# Reading a minibinder interface through its mutations

The target is a zinc- or iron-chelating domain protein from Candidatus Micrarchaeota.

Target sequence: MGSCLQSGKCCTSFGVCVTPFDLLRISKAIGLKPEDIVQFIPEPPNRERTEPAVIVDTGKFLMVLKWKKELICMFYSGSGCNIYEDRPMLCRTYPFCLKNGKFSEMKSRVCPSSWIPEAMEKKQYLADLKQYEKEVMAYRLMVEKWNGKGGGSFIGFLKYSIKEAKKLSKLF

Starting minibinder: NFDKEYYKKEFKKLRKGARKGDETARRQFFKLAEKLLREVFGPDFELSEDYFDDLQKNNEFDKFIDFFDSLLN

Predicted starting complex, target first:
Amino acid sequence: MGSCLQSGKCCTSFGVCVTPFDLLRISKAIGLKPEDIVQFIPEPPNRERTEPAVIVDTGKFLMVLKWKKELICMFYSGSGCNIYEDRPMLCRTYPFCLKNGKFSEMKSRVCPSSWIPEAMEKKQYLADLKQYEKEVMAYRLMVEKWNGKGGGSFIGFLKYSIKEAKKLSKLF
Amino acid sequence: NFDKEYYKKEFKKLRKGARKGDETARRQFFKLAEKLLREVFGPDFELSEDYFDDLQKNNEFDKFIDFFDSLLN
Repeated sequence: MGSCLQSGKCCTSFGVCVTPFDLLRISKAIGLKPEDIVQFIPEPPNRERTEPAVIVDTGKFLMVLKWKKELICMFYSGSGCNIYEDRPMLCRTYPFCLKNGKFSEMKSRVCPSSWIPEAMEKKQYLADLKQYEKEVMAYRLMVEKWNGKGGGSFIGFLKYSIKEAKKLSKLF
Repeated sequence: NFDKEYYKKEFKKLRKGARKGDETARRQFFKLAEKLLREVFGPDFELSEDYFDDLQKNNEFDKFIDFFDSLLN
């Protein structure tokens, strides 16, 4: 038993936070514009998420994949993910994380509890987790700059963050 | 467009102390990081004291260091 079972639990249980690096990859793979695949939802009181809140107009928001119904990811087909090979890094790595640089599991998870990645798959999860942490840190710095200037509009942030992600991708 | 070798050299001086949690080394690392980020994001970029405190409180300074290591290497 190896990989994600595509149970749909994470696709239907919470908003899937994304970075502009995720949006670049998904947009390229499926030909949709970033504004057609994301939405901004009010920041929940829970601080366990790694992605930062963005100041937009009068509040703080998280950038997440659009839903076709509340909490149901637009890409969930009922039997799996329509963009499985191009999933956001959160989806590629969930429910795993890096704790002090070591492979670990998140404290709270919705995935079926009976699967554990095999050695070769763990190597891939570790690589993806390192990529995820790098992209999230870059995104946090982008948001620090944006919020430090007092924020702006949803579309303004989207354009700004995509531009910065393209620039930073050349450095990675 | 920044002097990659300059920053690699300067960050190397601070890396061990910063990973050990030495406050002086971490503050110097944070200042150097801000300087580099101004070259990346523009001259008006600033890192706040609150951001520094959050990295410390959340045990995320090592991730901050790792980011600059990946950017420069």

Every structure here is modeled, and every effect on binding is a prediction, not a measurement.

## 1. Position 60

Does p.Glu60Arg strengthen or weaken the complex relative to the reference, our best design so far?

Result: It is predicted to weaken it. Glu60, on binder helix 4, forms a salt bridge with target Arg140. Arginine still touches that residue, but two positive charges now meet, and repulsion probably explains the loss.

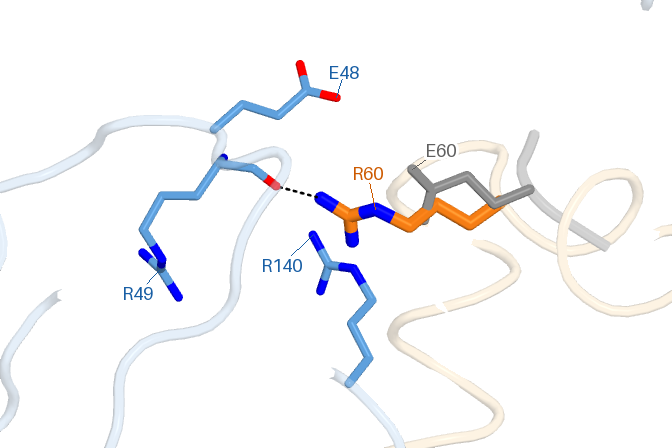
The p.Glu60Arg site with target Glu48, Arg49 and Arg140, showing the old side chain in gray, the new in orange and target residues in blue. Here and below, any dashes link polar atoms that lie close in one sampled model; the text counts only contacts that most of the models share.

## 2. Position 41

Is it correct to say that p.Phe41Leu outperforms the reference?

Result: No, it is predicted to underperform. Phe41, on binder helix 2, lies against target Leu141, Met142, Lys145, Glu164 and Leu168, and its backbone hydrogen-bonds to Lys145. Leucine keeps only Leu168, and binder Val40 loses its backbone hydrogen bond to target Lys167. The smaller side chain apparently cannot fill this site.

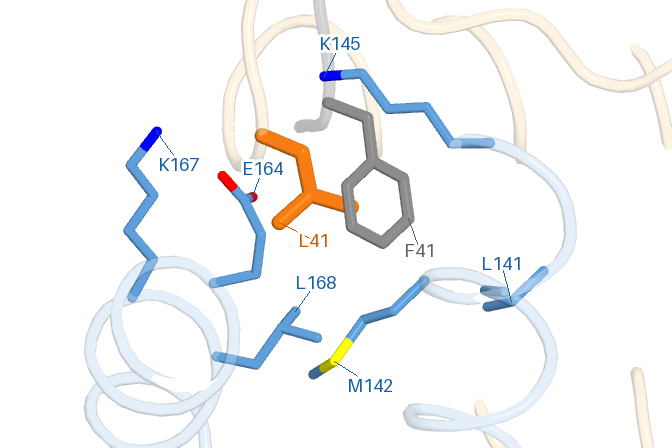
The p.Phe41Leu site with target Leu141, Met142, Lys145, Glu164, Lys167 and Leu168.

## 3. Position 37

Is the p.Leu37Ile variant a tighter or a looser binder?

Result: Looser, by prediction. Either side chain reaches target Leu141 from binder helix 2, but that target residue now touches binder Phe45 instead of Phe41. Isoleucine branches closer to the backbone, which may disturb the neighboring fit.

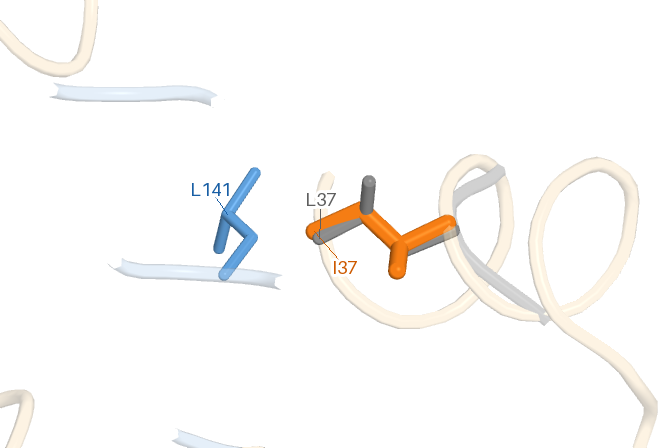
The p.Leu37Ile site with target Leu141.

## 4. Positions 41, 45 and 47

Should a variant combining p.Phe41Tyr, p.Phe45Asp and p.Leu47Trp bind worse than the reference?

Result: Yes, its predicted binding is far worse. The model cannot place it reliably, so only the old contacts guide us. Besides altering the closely surrounded Phe41, it changes two binder loop residues: Phe45, which rests on target Lys145, and Leu47, which grazes target Leu141 and Glu144. Any of the three could be responsible.

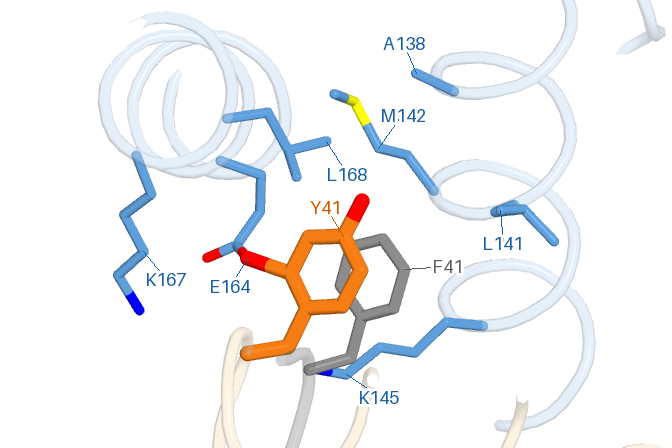
The p.Phe41Tyr site with target residues including Leu141, Met142, Lys145 and Leu168.

## 5. Positions 64 and 67

Do p.Phe64Leu and p.Phe67Tyr together make binding tighter?

Result: No, predicted binding is much weaker, with no dependable pose. On binder helix 4, Phe64 covers target Met137, while Phe67 nestles among target Lys134, Met137, Ala138, Leu141 and Phe172. Losing one ring or adding a hydroxyl to the other could spoil this largely nonpolar fit.

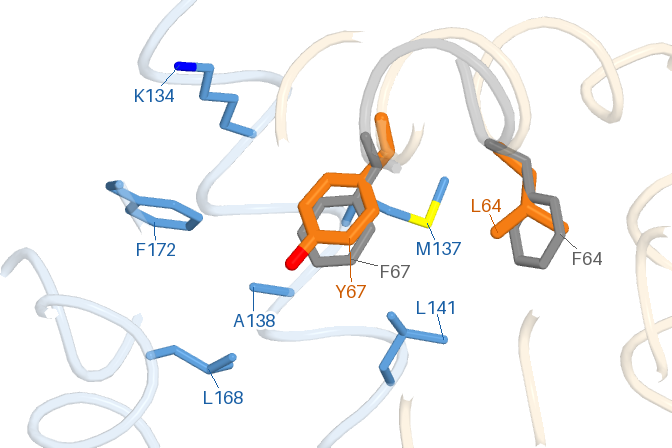
The p.Phe67Tyr and p.Phe64Leu sites with target residues including Met137, Ala138, Leu141 and Phe172.

## 6. Position 51

Does p.Tyr51Asn strengthen or weaken the complex?

Result: It weakens the modeled complex. Tyr51, on binder helix 3, lies against target Leu141 and Glu144. Asparagine gives up that packing for a hydrogen bond to Glu144, while binder Ser48 loses its own bond to that residue. The ring seems worth more than the new polar contact.

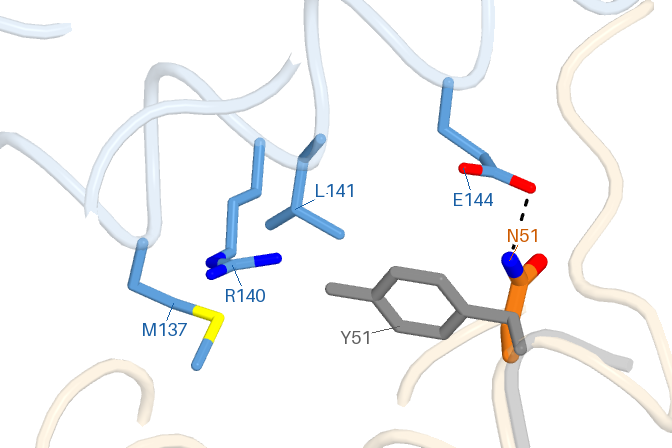
The p.Tyr51Asn site with target Met137, Arg140, Leu141 and Glu144.

## 7. Positions 41, 51 and 58

Is it correct that p.Phe41Tyr, p.Tyr51Asn and p.Asn58His together outperform the reference?

Result: No, they are predicted to fall far short, and the placement is uncertain. Binder loop residue Asn58 has no lasting target contact to lose. Asparagine at 51 is already unfavorable alone, and tyrosine at 41 may add to the damage, though it is not tested separately.

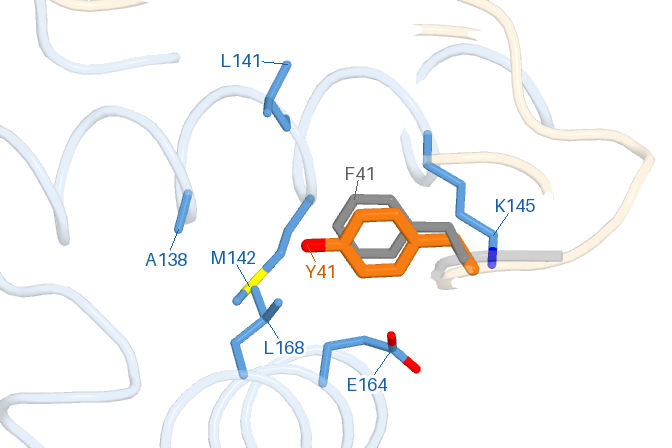
The p.Phe41Tyr site with target Ala138, Leu141, Met142, Lys145, Glu164 and Leu168.

## 8. Positions 40, 60 and 67

Is the variant with p.Val40Ala, p.Glu60Asp and p.Phe67Leu tighter or looser?

Result: Far looser in the prediction, with no trustworthy arrangement of the chains. Aspartate keeps the negative charge that suits target Arg140. The other mutations shrink binder Val40, which touches target Leu171, and the extensively packed Phe67. Lost nonpolar bulk is a plausible cause.

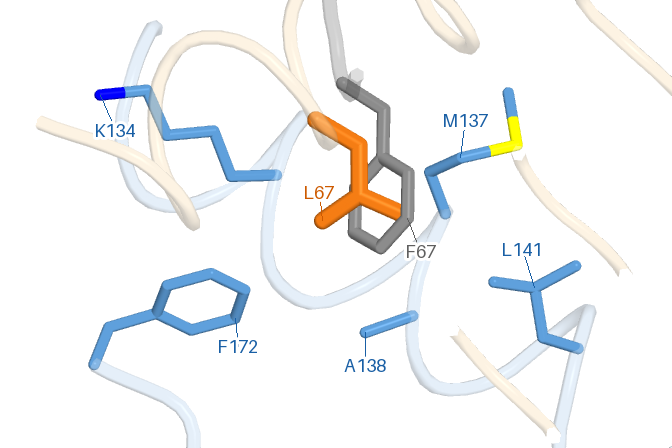
The p.Phe67Leu site with target Lys134, Met137, Ala138, Leu141 and Phe172.

## 9. Positions 2, 55 and 63

Should we expect worse binding from p.Phe2Leu, p.Leu55Trp and p.Lys63Glu together?

Result: Yes, far worse binding is predicted. Near the binder's N terminus, Leu2 keeps the contact with target Leu171. On helix 3, Trp55 newly reaches target Leu141 as binder Tyr51 loses it. On helix 4, Glu63 replaces a salt bridge to target Glu133 with like charges side by side. Binder Val40 and Ser48 also lose hydrogen bonds. Repulsion and rearrangement may both contribute, despite some new contacts.

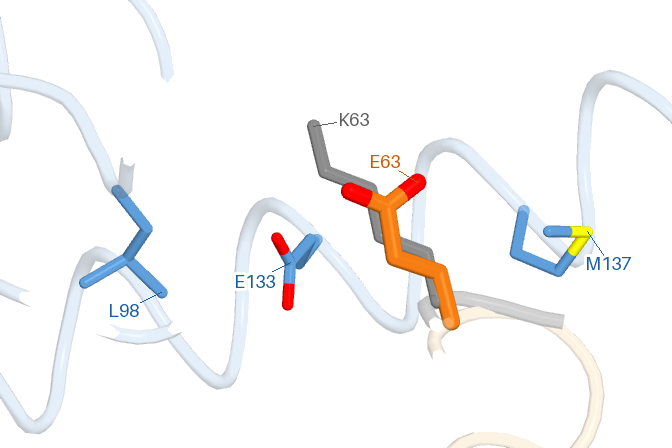
The p.Lys63Glu site with target Leu98, Glu133 and Met137.

## 10. Positions 40 and 46

Does the variant with p.Val40Ile and p.Glu46Lys bind more tightly?

Result: Yes, it is predicted to, and it becomes the reference. Binder Ile40 retains valine's contact with target Leu171 and backbone hydrogen bond to target Lys167. Binder loop residue 46 still only brushes target Glu144. Extra nonpolar bulk or a more complementary charge might help, but the unchanged contacts do not settle it.

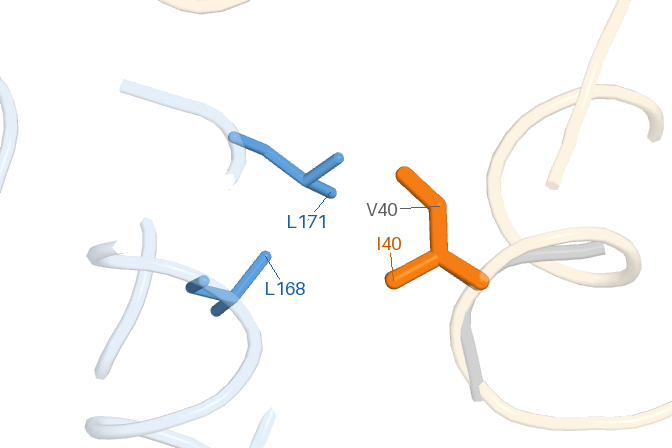
The p.Val40Ile site with target Leu168 and Leu171.

## 11. Positions 45, 51 and 67

Do p.Phe45Met, p.Tyr51His and p.Phe67Tyr strengthen or weaken the complex?

Result: They greatly weaken the predicted complex, leaving its geometry unresolved. Three binder aromatics that lie against the target change at once. Tyrosine at 67 again accompanies a large loss, which raises suspicion about its hydroxyl without proving anything.

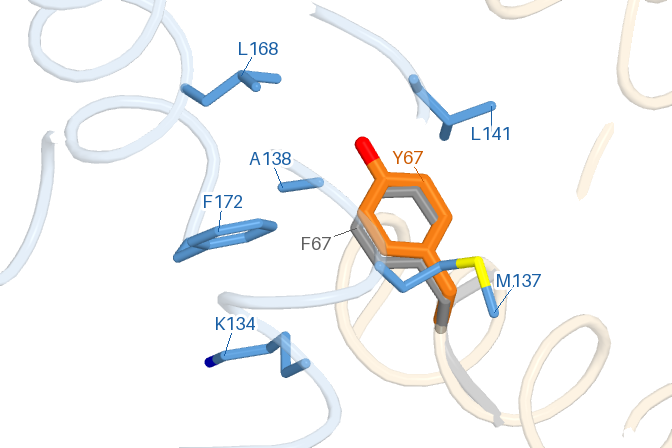
The p.Phe67Tyr site, overlaid on the earlier design's pose, with target residues including Met137, Ala138, Leu141 and Phe172.

## 12. Position 37

Is it correct that p.Leu37Asp outperforms the reference?

Result: No, its predicted binding is much poorer. Binder Leu37 sits against target Leu141, whereas aspartate scarcely reaches it. A short, charged side chain likely both loses packing and sheds water at a cost in these oily surroundings.

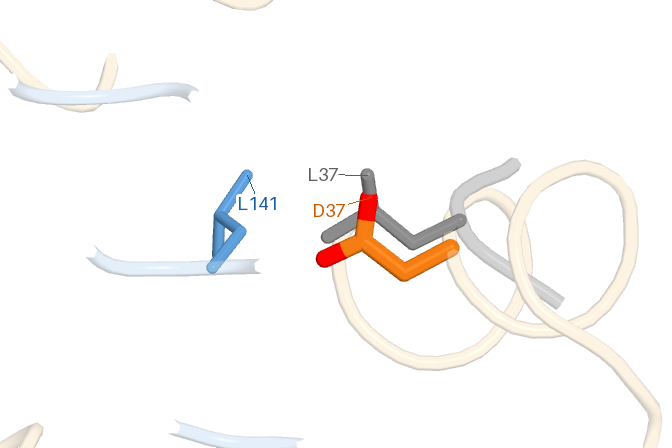
The p.Leu37Asp site with target Leu141.

## 13. Positions 41 and 48

Is the variant with p.Phe41Val and p.Ser48Tyr tighter or looser?

Result: Much looser, the model predicts, and no reliable pose emerges. Valine is smaller still than the leucine tried at binder position 41. Tyrosine replaces the small loop serine that hydrogen-bonds to target Glu144. Either a cavity or crowding could explain the loss.

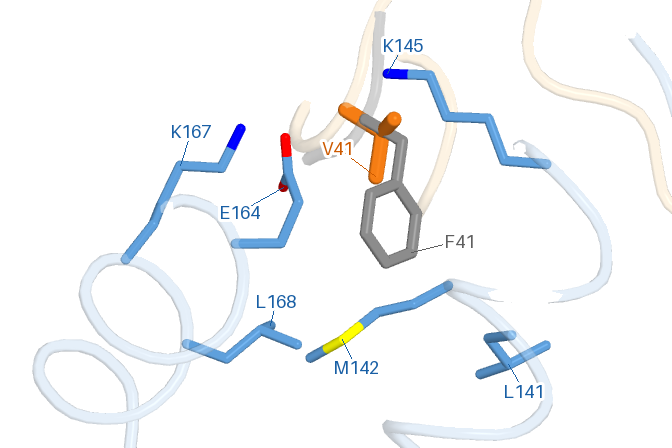
The p.Phe41Val site, overlaid on the earlier design's pose, with target residues including Leu141, Met142, Lys145 and Leu168.

## 14. Positions 51 and 67

Should p.Tyr51Leu with p.Phe67Arg bind worse than the reference?

Result: Yes, far worse by prediction, with no clear docking position. Both binder rings disappear from beside target Leu141. Arginine would also bring positive charge into a mostly nonpolar site bordered by target Lys134, although its share of the loss is unknown.

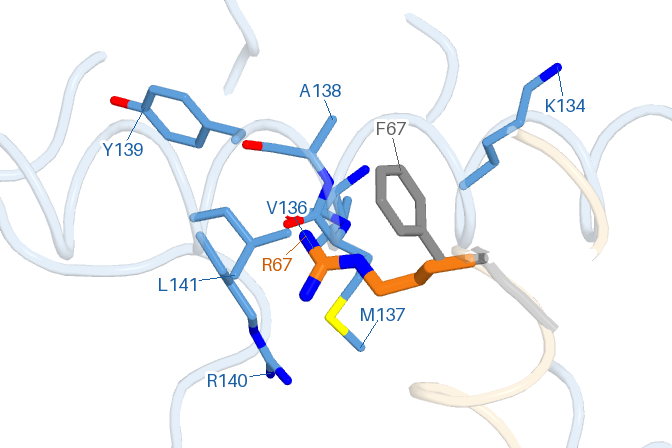
The p.Phe67Arg site, overlaid on the earlier design's pose, with target residues including Lys134, Met137, Ala138 and Leu141.

## 15. Positions 60, 66 and 70

Do p.Glu60Asp, p.Asp66Asn and p.Ser70Asp together make binding tighter?

Result: Yes, predicted binding improves, and all three join the reference. Along binder helix 4, Asp60 preserves the salt bridge to target Arg140. Asn66 gains a hydrogen bond to target Glu133, and Asp70 settles against target Lys134 and Phe172, where serine only skimmed Lys134. Binder Tyr51 gains contact with Arg140, while binder Lys63 loses its salt bridge to Glu133. Removing an acid near Glu133 and adding one near Lys134 may improve charge matching, but no mutation earns individual credit.

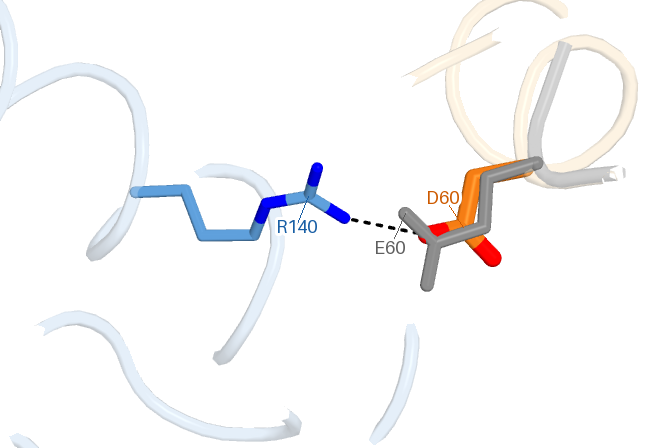
The p.Glu60Asp site with target Arg140.

## 16. Positions 45, 63 and 71

Do p.Phe45Trp, p.Lys63Tyr and p.Leu71Trp strengthen or weaken the complex?

Result: They are predicted to weaken it sharply, and the pose is uncertain. In the reference, binder Phe45 meets target Lys145, Lys63 meets target Glu133, and Leu71, on helix 4, meets target Leu171 and Phe172. Bulkier rings may overcrowd these occupied sites.

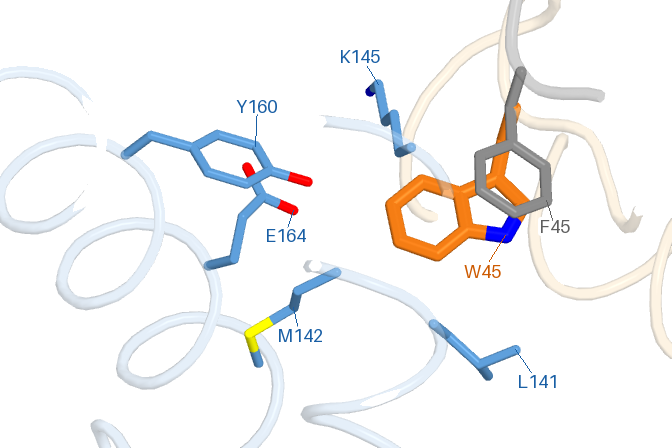
The p.Phe45Trp site with target Leu141, Met142, Lys145, Tyr160 and Glu164.

## 17. Position 51

Is it correct that p.Tyr51Phe outperforms the reference?

Result: Yes, it is predicted to bind better, and it is kept. Binder Phe51 touches target Arg140, Leu141 and Glu144 just as tyrosine does, suggesting that the ring matters and the hydroxyl is dispensable. The contacts alone do not explain the gain: binder Phe2 leaves target Leu171, Phe41 leaves target Met142, and Asn66 loses its bond to target Glu133.

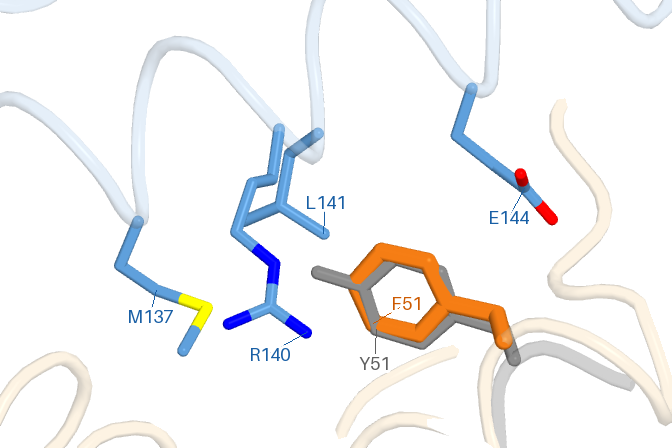
The p.Tyr51Phe site with target Met137, Arg140, Leu141 and Glu144.

## What does this target want?

Variant 17 is the best overall, carrying p.Val40Ile, p.Glu46Lys, p.Tyr51Phe, p.Glu60Asp, p.Asp66Asn and p.Ser70Asp. Its predicted binding far exceeds that of the starting design, and its interface is modeled with confidence.

Final minibinder: NFDKEYYKKEFKKLRKGARKGDETARRQFFKLAEKLLREIFGPDFKLSEDFFDDLQKNNDFDKFINFFDDLLN

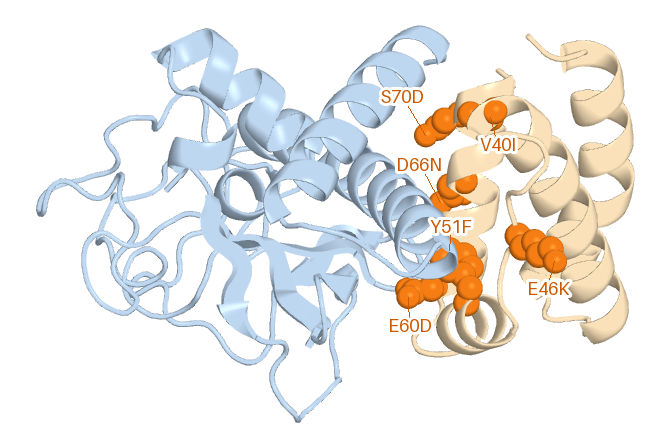
The final complex, with the target in pale blue, the binder in pale orange and side chains differing from the start as orange spheres.

The predictions favor a nonpolar cluster around target Leu141, built from binder Leu37 and phenylalanines at 41, 51 and 67. Single mutations support the first three choices, while the evidence for Phe67 comes from its contacts and from combined mutations. Binder Phe45 and Phe64 extend this surface over target Lys145 and Met137, and Ile40 and Leu71 cover target Leu171.

Around the cluster, the favored design places an acid at binder position 60 opposite target Arg140, Ser48 within hydrogen-bonding reach of target Glu144, and Asp70 beside target Lys134.

The predictions argue against shrinking the rings at binder positions 41 and 51, putting isoleucine or aspartate at 37, and facing target Arg140 with a positive charge. More tentatively, they discourage replacing binder Phe67, placing an acid at 63 beside target Glu133, and adding several bulky rings where the surfaces already meet.